# A nanobody against an integrase DNA-binding domain

The target is an integrase DNA-binding domain-containing protein from Bacillota, possibly just one domain of it. The binding site spans several strands, their neighboring loops and part of a helix.

Target sequence: MQRRKDNKGRVLKDGEVYRKSDGLYMYRWTVKNGKRHTIYDATLEGLREKEEKIQRDLAEGIRIPE

Starting nanobody (VHH): QVQLQESGGGLVQAGGSLTLSCAVSGLTSSNYAVGWFRQAPGKEREFVAAISWADGDTYYTDSVKGRFTISRDNAKNTVFLQMNSLKPEDTAVYYCAAFTPGYYDSENPTGLYNYWGQGTQVTVSS

Computed backbone of the complex, before any changes:
Amino acid sequence: MQRRKDNKGRVLKDGEVYRKSDGLYMYRWTVKNGKRHTIYDATLEGLREKEEKIQRDLAEGIRIPE
Amino acid sequence: QVQLQESGGGLVQAGGSLTLSCAVSGLTSSNYAVGWFRQAPGKEREFVAAISWADGDTYYTDSVKGRFTISRDNAKNTVFLQMNSLKPEDTAVYYCAAFTPGYYDSENPTGLYNYWGQGTQVTVSS
């Protein structure tokens, strides 16, 4: 069973992607209408802070800031 | 706001070395990346190298690995590209650029970097 990891051996969560060629982290999710959204961050910690805000805002029905 | 200013371009013979500098201002957190791109005449702008602002990890396109080194001066918010063993194929305008976190529609590195310098010409003669 393969666990997806970054360049430091940290295990990535569902929806998180690490791109080895330029070192950027991505978080992807799909909303009910099928539209796919992607955020990028240069750090996993920064990405995860944004993930948590996005998931909180979606659960509360708040519009995600651009 | 992030601002970038390149310097250090010029004419150099094949096999020679050159150091590019990029003065970076306006960075207020550690989750940025700064990189170098280049564009040769008639070609698309391509990724060369990047450094993560938080941890200093470096990334290189294959054609420059072992020859170019990206680094950062902690005291001056300056990013350097040390170019060694230069080849005529390295001739291009070199751009310093900064990635900032956010929403992006593009996966291409060129479309992810929001802030760009004016560019500095590097010419490598045979």

Residues are numbered sequentially along each chain, without antibody-specific numbering. All structures and outcomes here are computed from modeled complexes, not measured. Every mutation is in the binder, and each variant is compared with its parent, the best design up to that point.

## Around target L24 and Y40

True or false: A33G with F99G would favor binding.

Prediction: False; the pair strongly disfavors it, and no reliable pose emerges. In the parent, CDR3 residue F99 lies against target L24, Y40, D41 and A42, while A33 in CDR1 grazes L24 and A42. Glycine removes both side chains, probably hollowing out the interface.

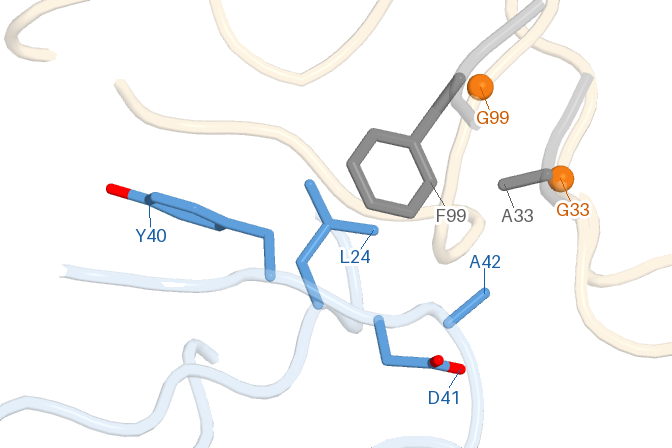
A33G and F99G, laid onto the parent's pose near target L24, Y40, D41 and A42, with old side chains gray, new ones orange and target residues blue. Each close-up shows one of several predicted models, with close polar atoms joined by dashes; only those that persist from model to model count as bonds in the text.

Does Y104R with L112I weaken the interaction?

Prediction: No, it tightens, and this variant becomes the parent. Both CDR3 positions still rest against target Y40, and R104 keeps the backbone hydrogen bond to target T38. Arginine can lie favorably along an aromatic ring, but the unchanged contacts neither explain the gain nor single out one mutation.

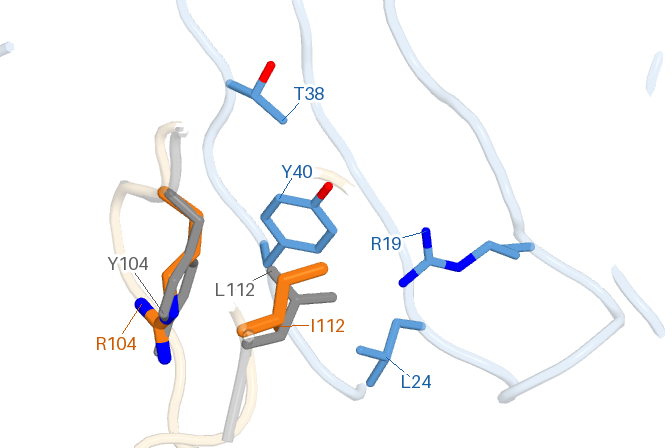
Y104R and L112I with target R19, L24, T38 and Y40.

## CDR2 and the target backbone

Does S52K impair binding?

Prediction: No, binding improves, and K52 is carried forward. Serine only brushes target A42, whereas lysine reaches the backbones of target G23 and A42, hydrogen-bonding to them and packing alongside. This reach apparently outweighs looser contact with target K8, including the loss of its salt bridge to binder D57.

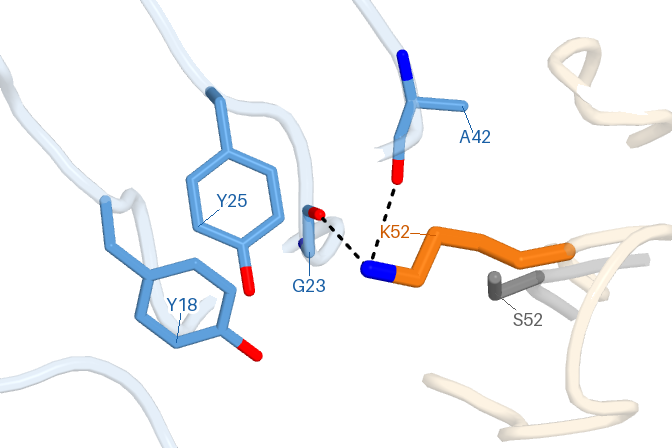
S52K with target Y18, G23, Y25 and A42.

Rate K52N with R104Y: helps, hurts or neutral?

Prediction: Hurts. The shorter asparagine keeps the hydrogen bond to target A42 but gives up G23 and the packing, while Y104 makes the same contacts as arginine. Binder D57 regains its salt bridge, to no net benefit. Lost reach at 52 is a plausible cause, although the reversion at 104 may contribute.

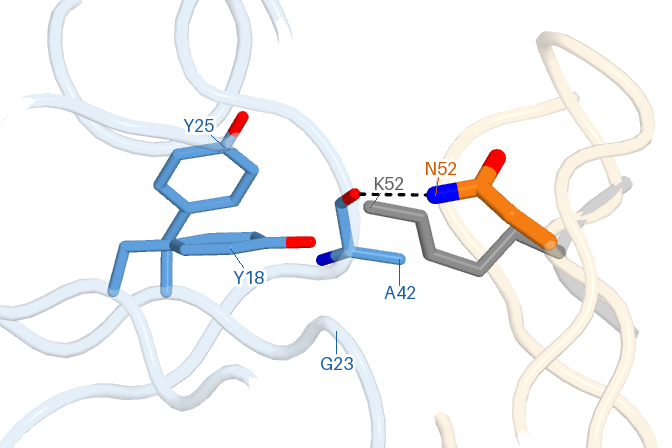
K52N with target Y18, G23, Y25 and A42.

## CDR3 along the target strand

Does the G102K, Y103S variant lose or gain affinity?

Prediction: It loses a great deal. In the parent, G102 pairs backbone to backbone with target Y40, and Y103 covers the hydrophobic W29, I39 and I64. Lysine loses that pairing, serine merely grazes I39, and binder R104 lets go of target T38 and Y40. Either mutation could be unseating this stretch.

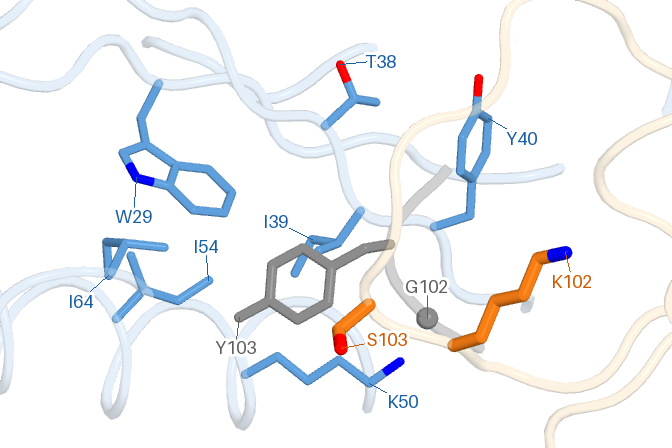
G102K and Y103S with target W29, T38, I39, Y40, K50, I54 and I64.

True or false: G102Y alone would favor binding.

Prediction: False; it is strongly unfavorable. The backbone bond to target Y40 survives and the new ring packs against that residue, while binder K52 loses its packing with target A42. These contacts hardly explain so large a drop. The loop may need glycine's small size or backbone freedom.

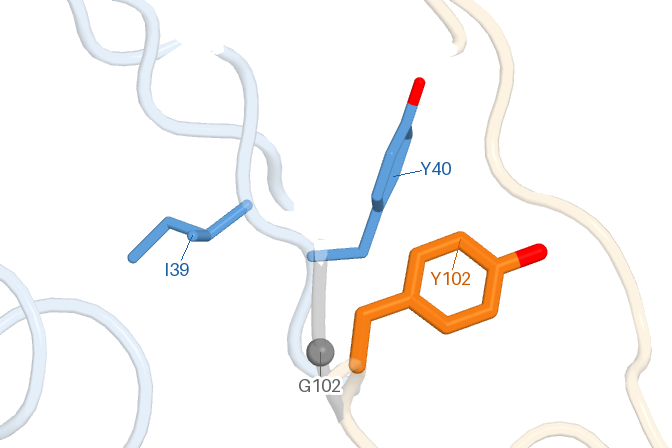
G102Y with target I39 and Y40.

Does F99I with R104Y weaken the interaction?

Prediction: Yes, greatly. Of the target patch that F99 covers, isoleucine holds only L24. Y104 loses the bond to target T38, and binder S106 and E107 lose their links to target Y40, R19 and R28. Since tyrosine at 104 keeps its contacts in earlier designs, the branched I99 may be shifting the loop, though it is not tested alone.

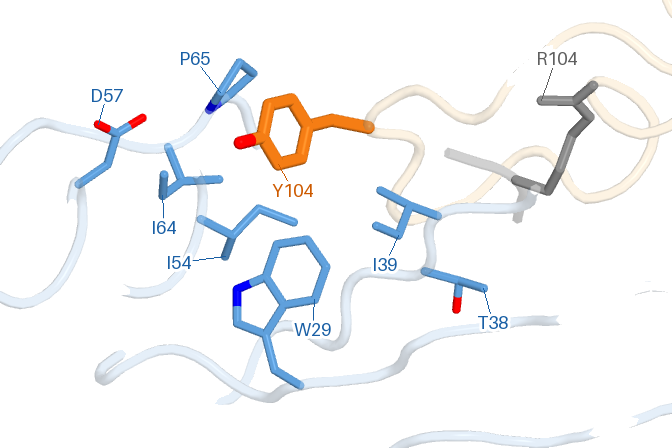
R104Y, with the parent laid onto the new pose, near target W29, T38, I39, I54, D57, I64 and P65.

## The flanks of the site

Does Y59K with E107D impair binding?

Prediction: Yes, binding is impaired. In CDR2, K59 retains the hydrogen bond to target Y18 and packing on D22 and G23, but loses S21. In CDR3, D107 keeps its links to target R19 and R28 and adds a hydrogen bond to Y40. Losing the ring or shortening the acid may cost more than that bond returns.

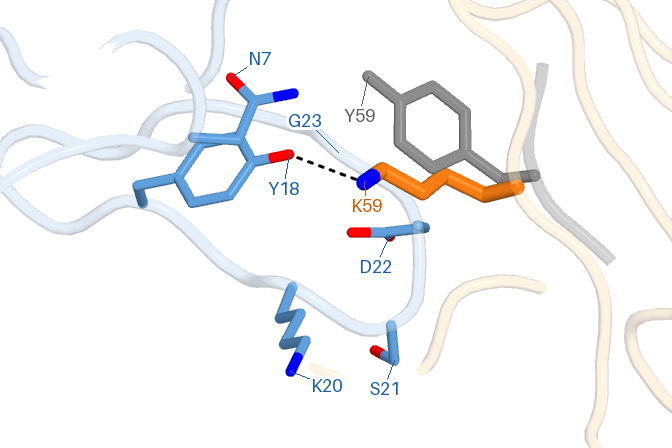
Y59K with target N7, Y18, K20, S21, D22 and G23.

Rate Y32E with Y103F: helps, hurts or neutral?

Prediction: Neutral, so the parent stays. Position 32 in CDR1 only skims target A42 either way. F103 still covers target W29, I39 and I64 and adds P65, suggesting that the ring matters more than its hydroxyl. A new salt bridge from binder E107 to target R36 brings no overall gain.

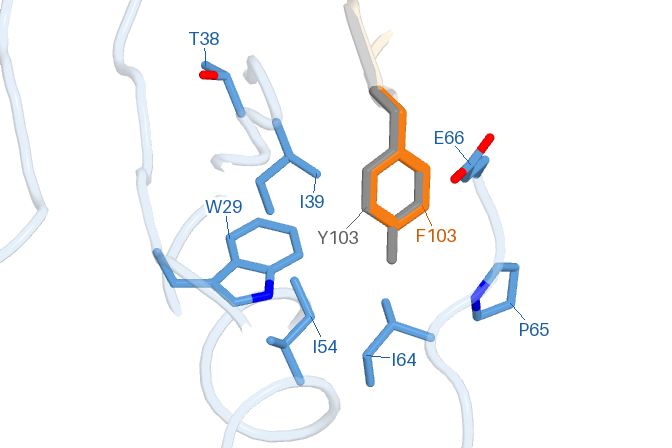
Y103F with target W29, T38, I39, I54, I64, P65 and E66.

Does the Y32I, G102M variant lose or gain affinity?

Prediction: It loses affinity. I32 remains marginal to target A42, and M102 preserves the backbone bond to target Y40, so the contacts offer no explanation. The result fits a preference for glycine at 102, though I32 could share the cost.

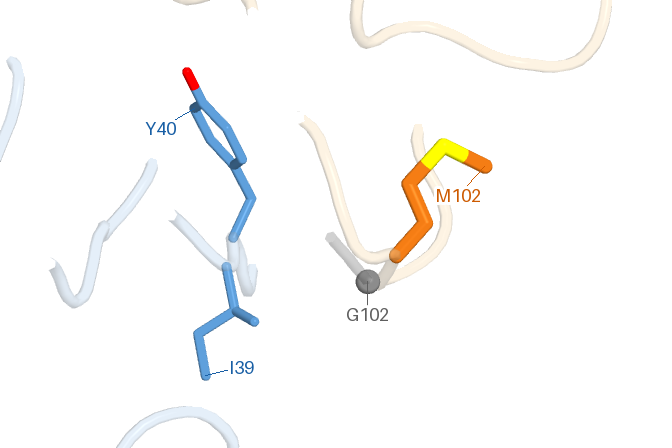
G102M with target I39 and Y40.

## The central patch and its rim

True or false: I112A would favor binding.

Prediction: False; it disfavors binding. Alanine still touches target Y40, but probably buries less of the ring than isoleucine does. Extra packing by binder E107 and P109 does not compensate.

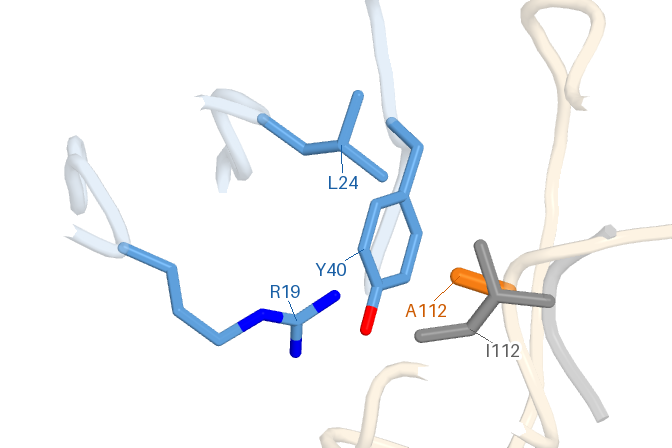
I112A with target R19, L24 and Y40.

Does F99L weaken the interaction?

Prediction: Yes, it does. Leucine keeps target L24 but loses Y40, D41 and A42, even as binder I112 gains contact with L24. This single mutation suggests that hydrophobicity is not enough: the site suits phenylalanine's broad, flat ring.

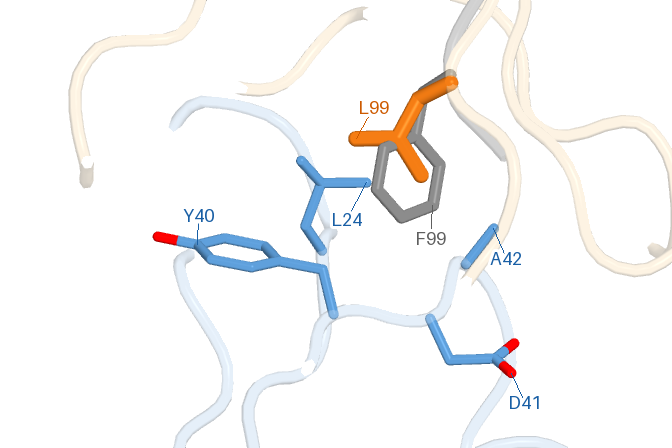
F99L with target L24, Y40, D41 and A42.

Does N31M with S106W impair binding?

Prediction: Yes, severely, leaving no dependable pose. In the parent, CDR1 residue N31 hydrogen-bonds to target D41 and rests against T43, while the backbone of S106 in CDR3 bonds to target Y40. Methionine cannot replace asparagine's hydrogen bond and tryptophan may crowd the loop, but their effects cannot be separated.

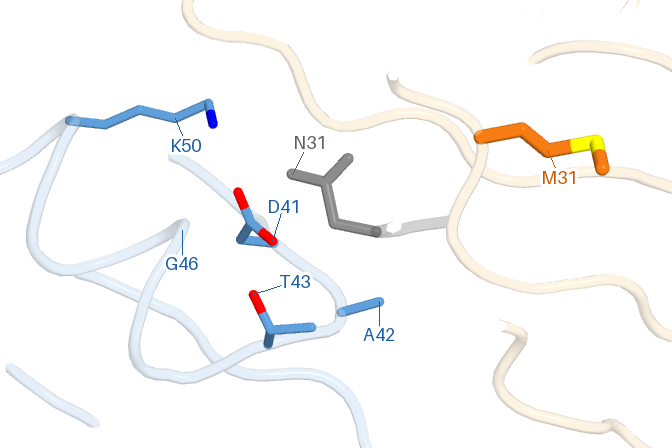
N31M, laid onto the parent's pose, near target D41, A42, T43, G46 and K50.

Rate P109Y: helps, hurts or neutral?

Prediction: Neutral, and it is not carried forward. This CDR3 proline lightly touches target R19 and D22; tyrosine packs against both and hydrogen-bonds to S21. Giving up proline's rigidity may offset the added contact.

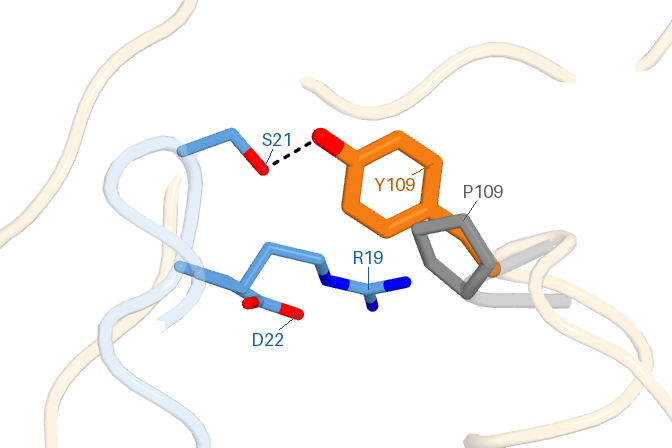
P109Y with target R19, S21 and D22.

Does the N31K, F99Y variant lose or gain affinity?

Prediction: It loses heavily, and the model cannot place it with confidence, so the contacts of N31 and F99 around target D41 are no longer assured. Lysine might seem suited to that aspartate but may be too long, and tyrosine may force a hydroxyl into a snug site. Either could be responsible.

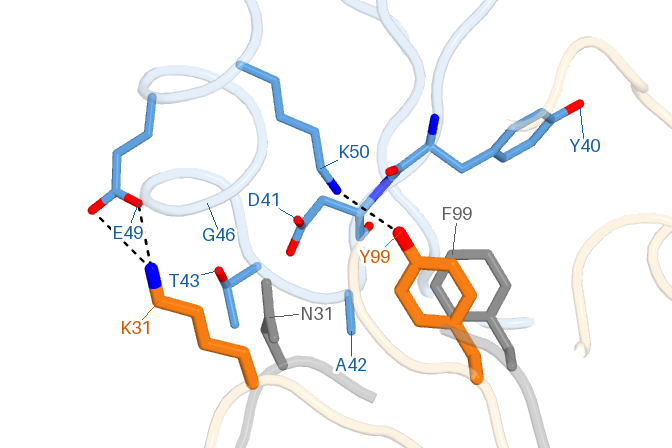
N31K and F99Y with target Y40, D41, A42, T43, G46, E49 and K50.

True or false: G56D with G111E would favor binding.

Prediction: True, and both are kept. Neither position, 56 in CDR2 or 111 in CDR3, contacts the target steadily before or after, so contacts do not explain the gain. Added negative charge may complement the target's lysines and arginines at a distance, or replacing glycines may steady the loops.

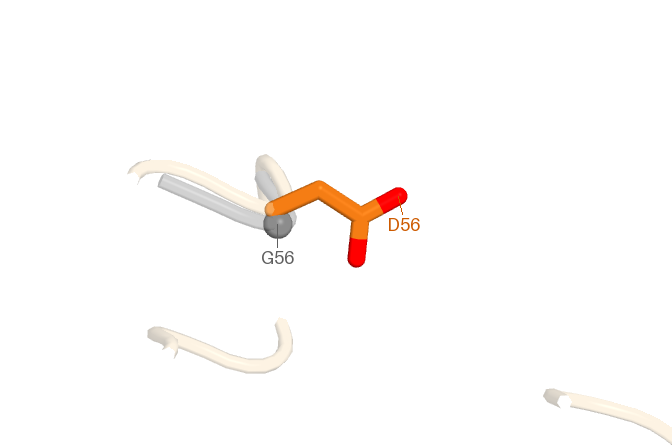
G56D, with no target residue near enough to be drawn.

## What this target wants

The best design carries S52K, G56D, Y104R, G111E and L112I. It is predicted to bind far better than the start, with moderate confidence in the modeled interface.

Final sequence: QVQLQESGGGLVQAGGSLTLSCAVSGLTSSNYAVGWFRQAPGKEREFVAAIKWADDDTYYTDSVKGRFTISRDNAKNTVFLQMNSLKPEDTAVYYCAAFTPGYRDSENPTEIYNYWGQGTQVTVSS

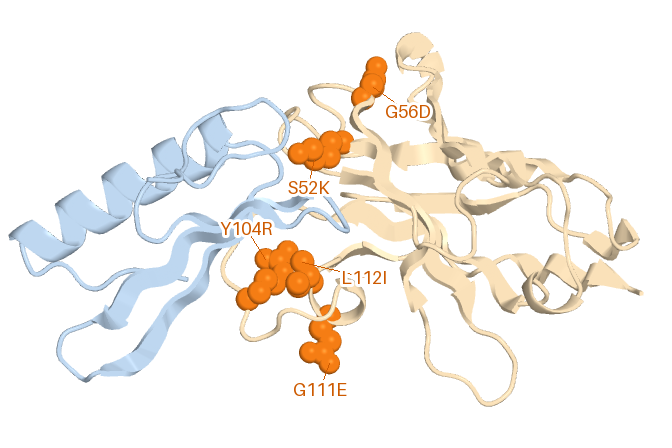
The final complex, with the target pale blue, the binder pale orange and side chains that differ from the start as orange spheres.

The predictions favor a CDR3 that pairs its backbone with target T38 and Y40. They favor phenylalanine at binder 99 over the target's L24 patch, glycine at 102, an aromatic ring at 103 against target W29, I39 and I64, and a substantial aliphatic side chain at 112 against target Y40. Lysine at binder 52 supplies the reach to the backbones of target G23 and A42.

Binder R104, D56 and E111 are favored only as members of pairs, and the case for keeping N31, Y59, S106 and E107 also rests on paired mutations. The predictions argue against shrinking 99 or 112, shortening 52, putting a bulky side chain at 102, or assuming that extra contacts alone mean tighter binding.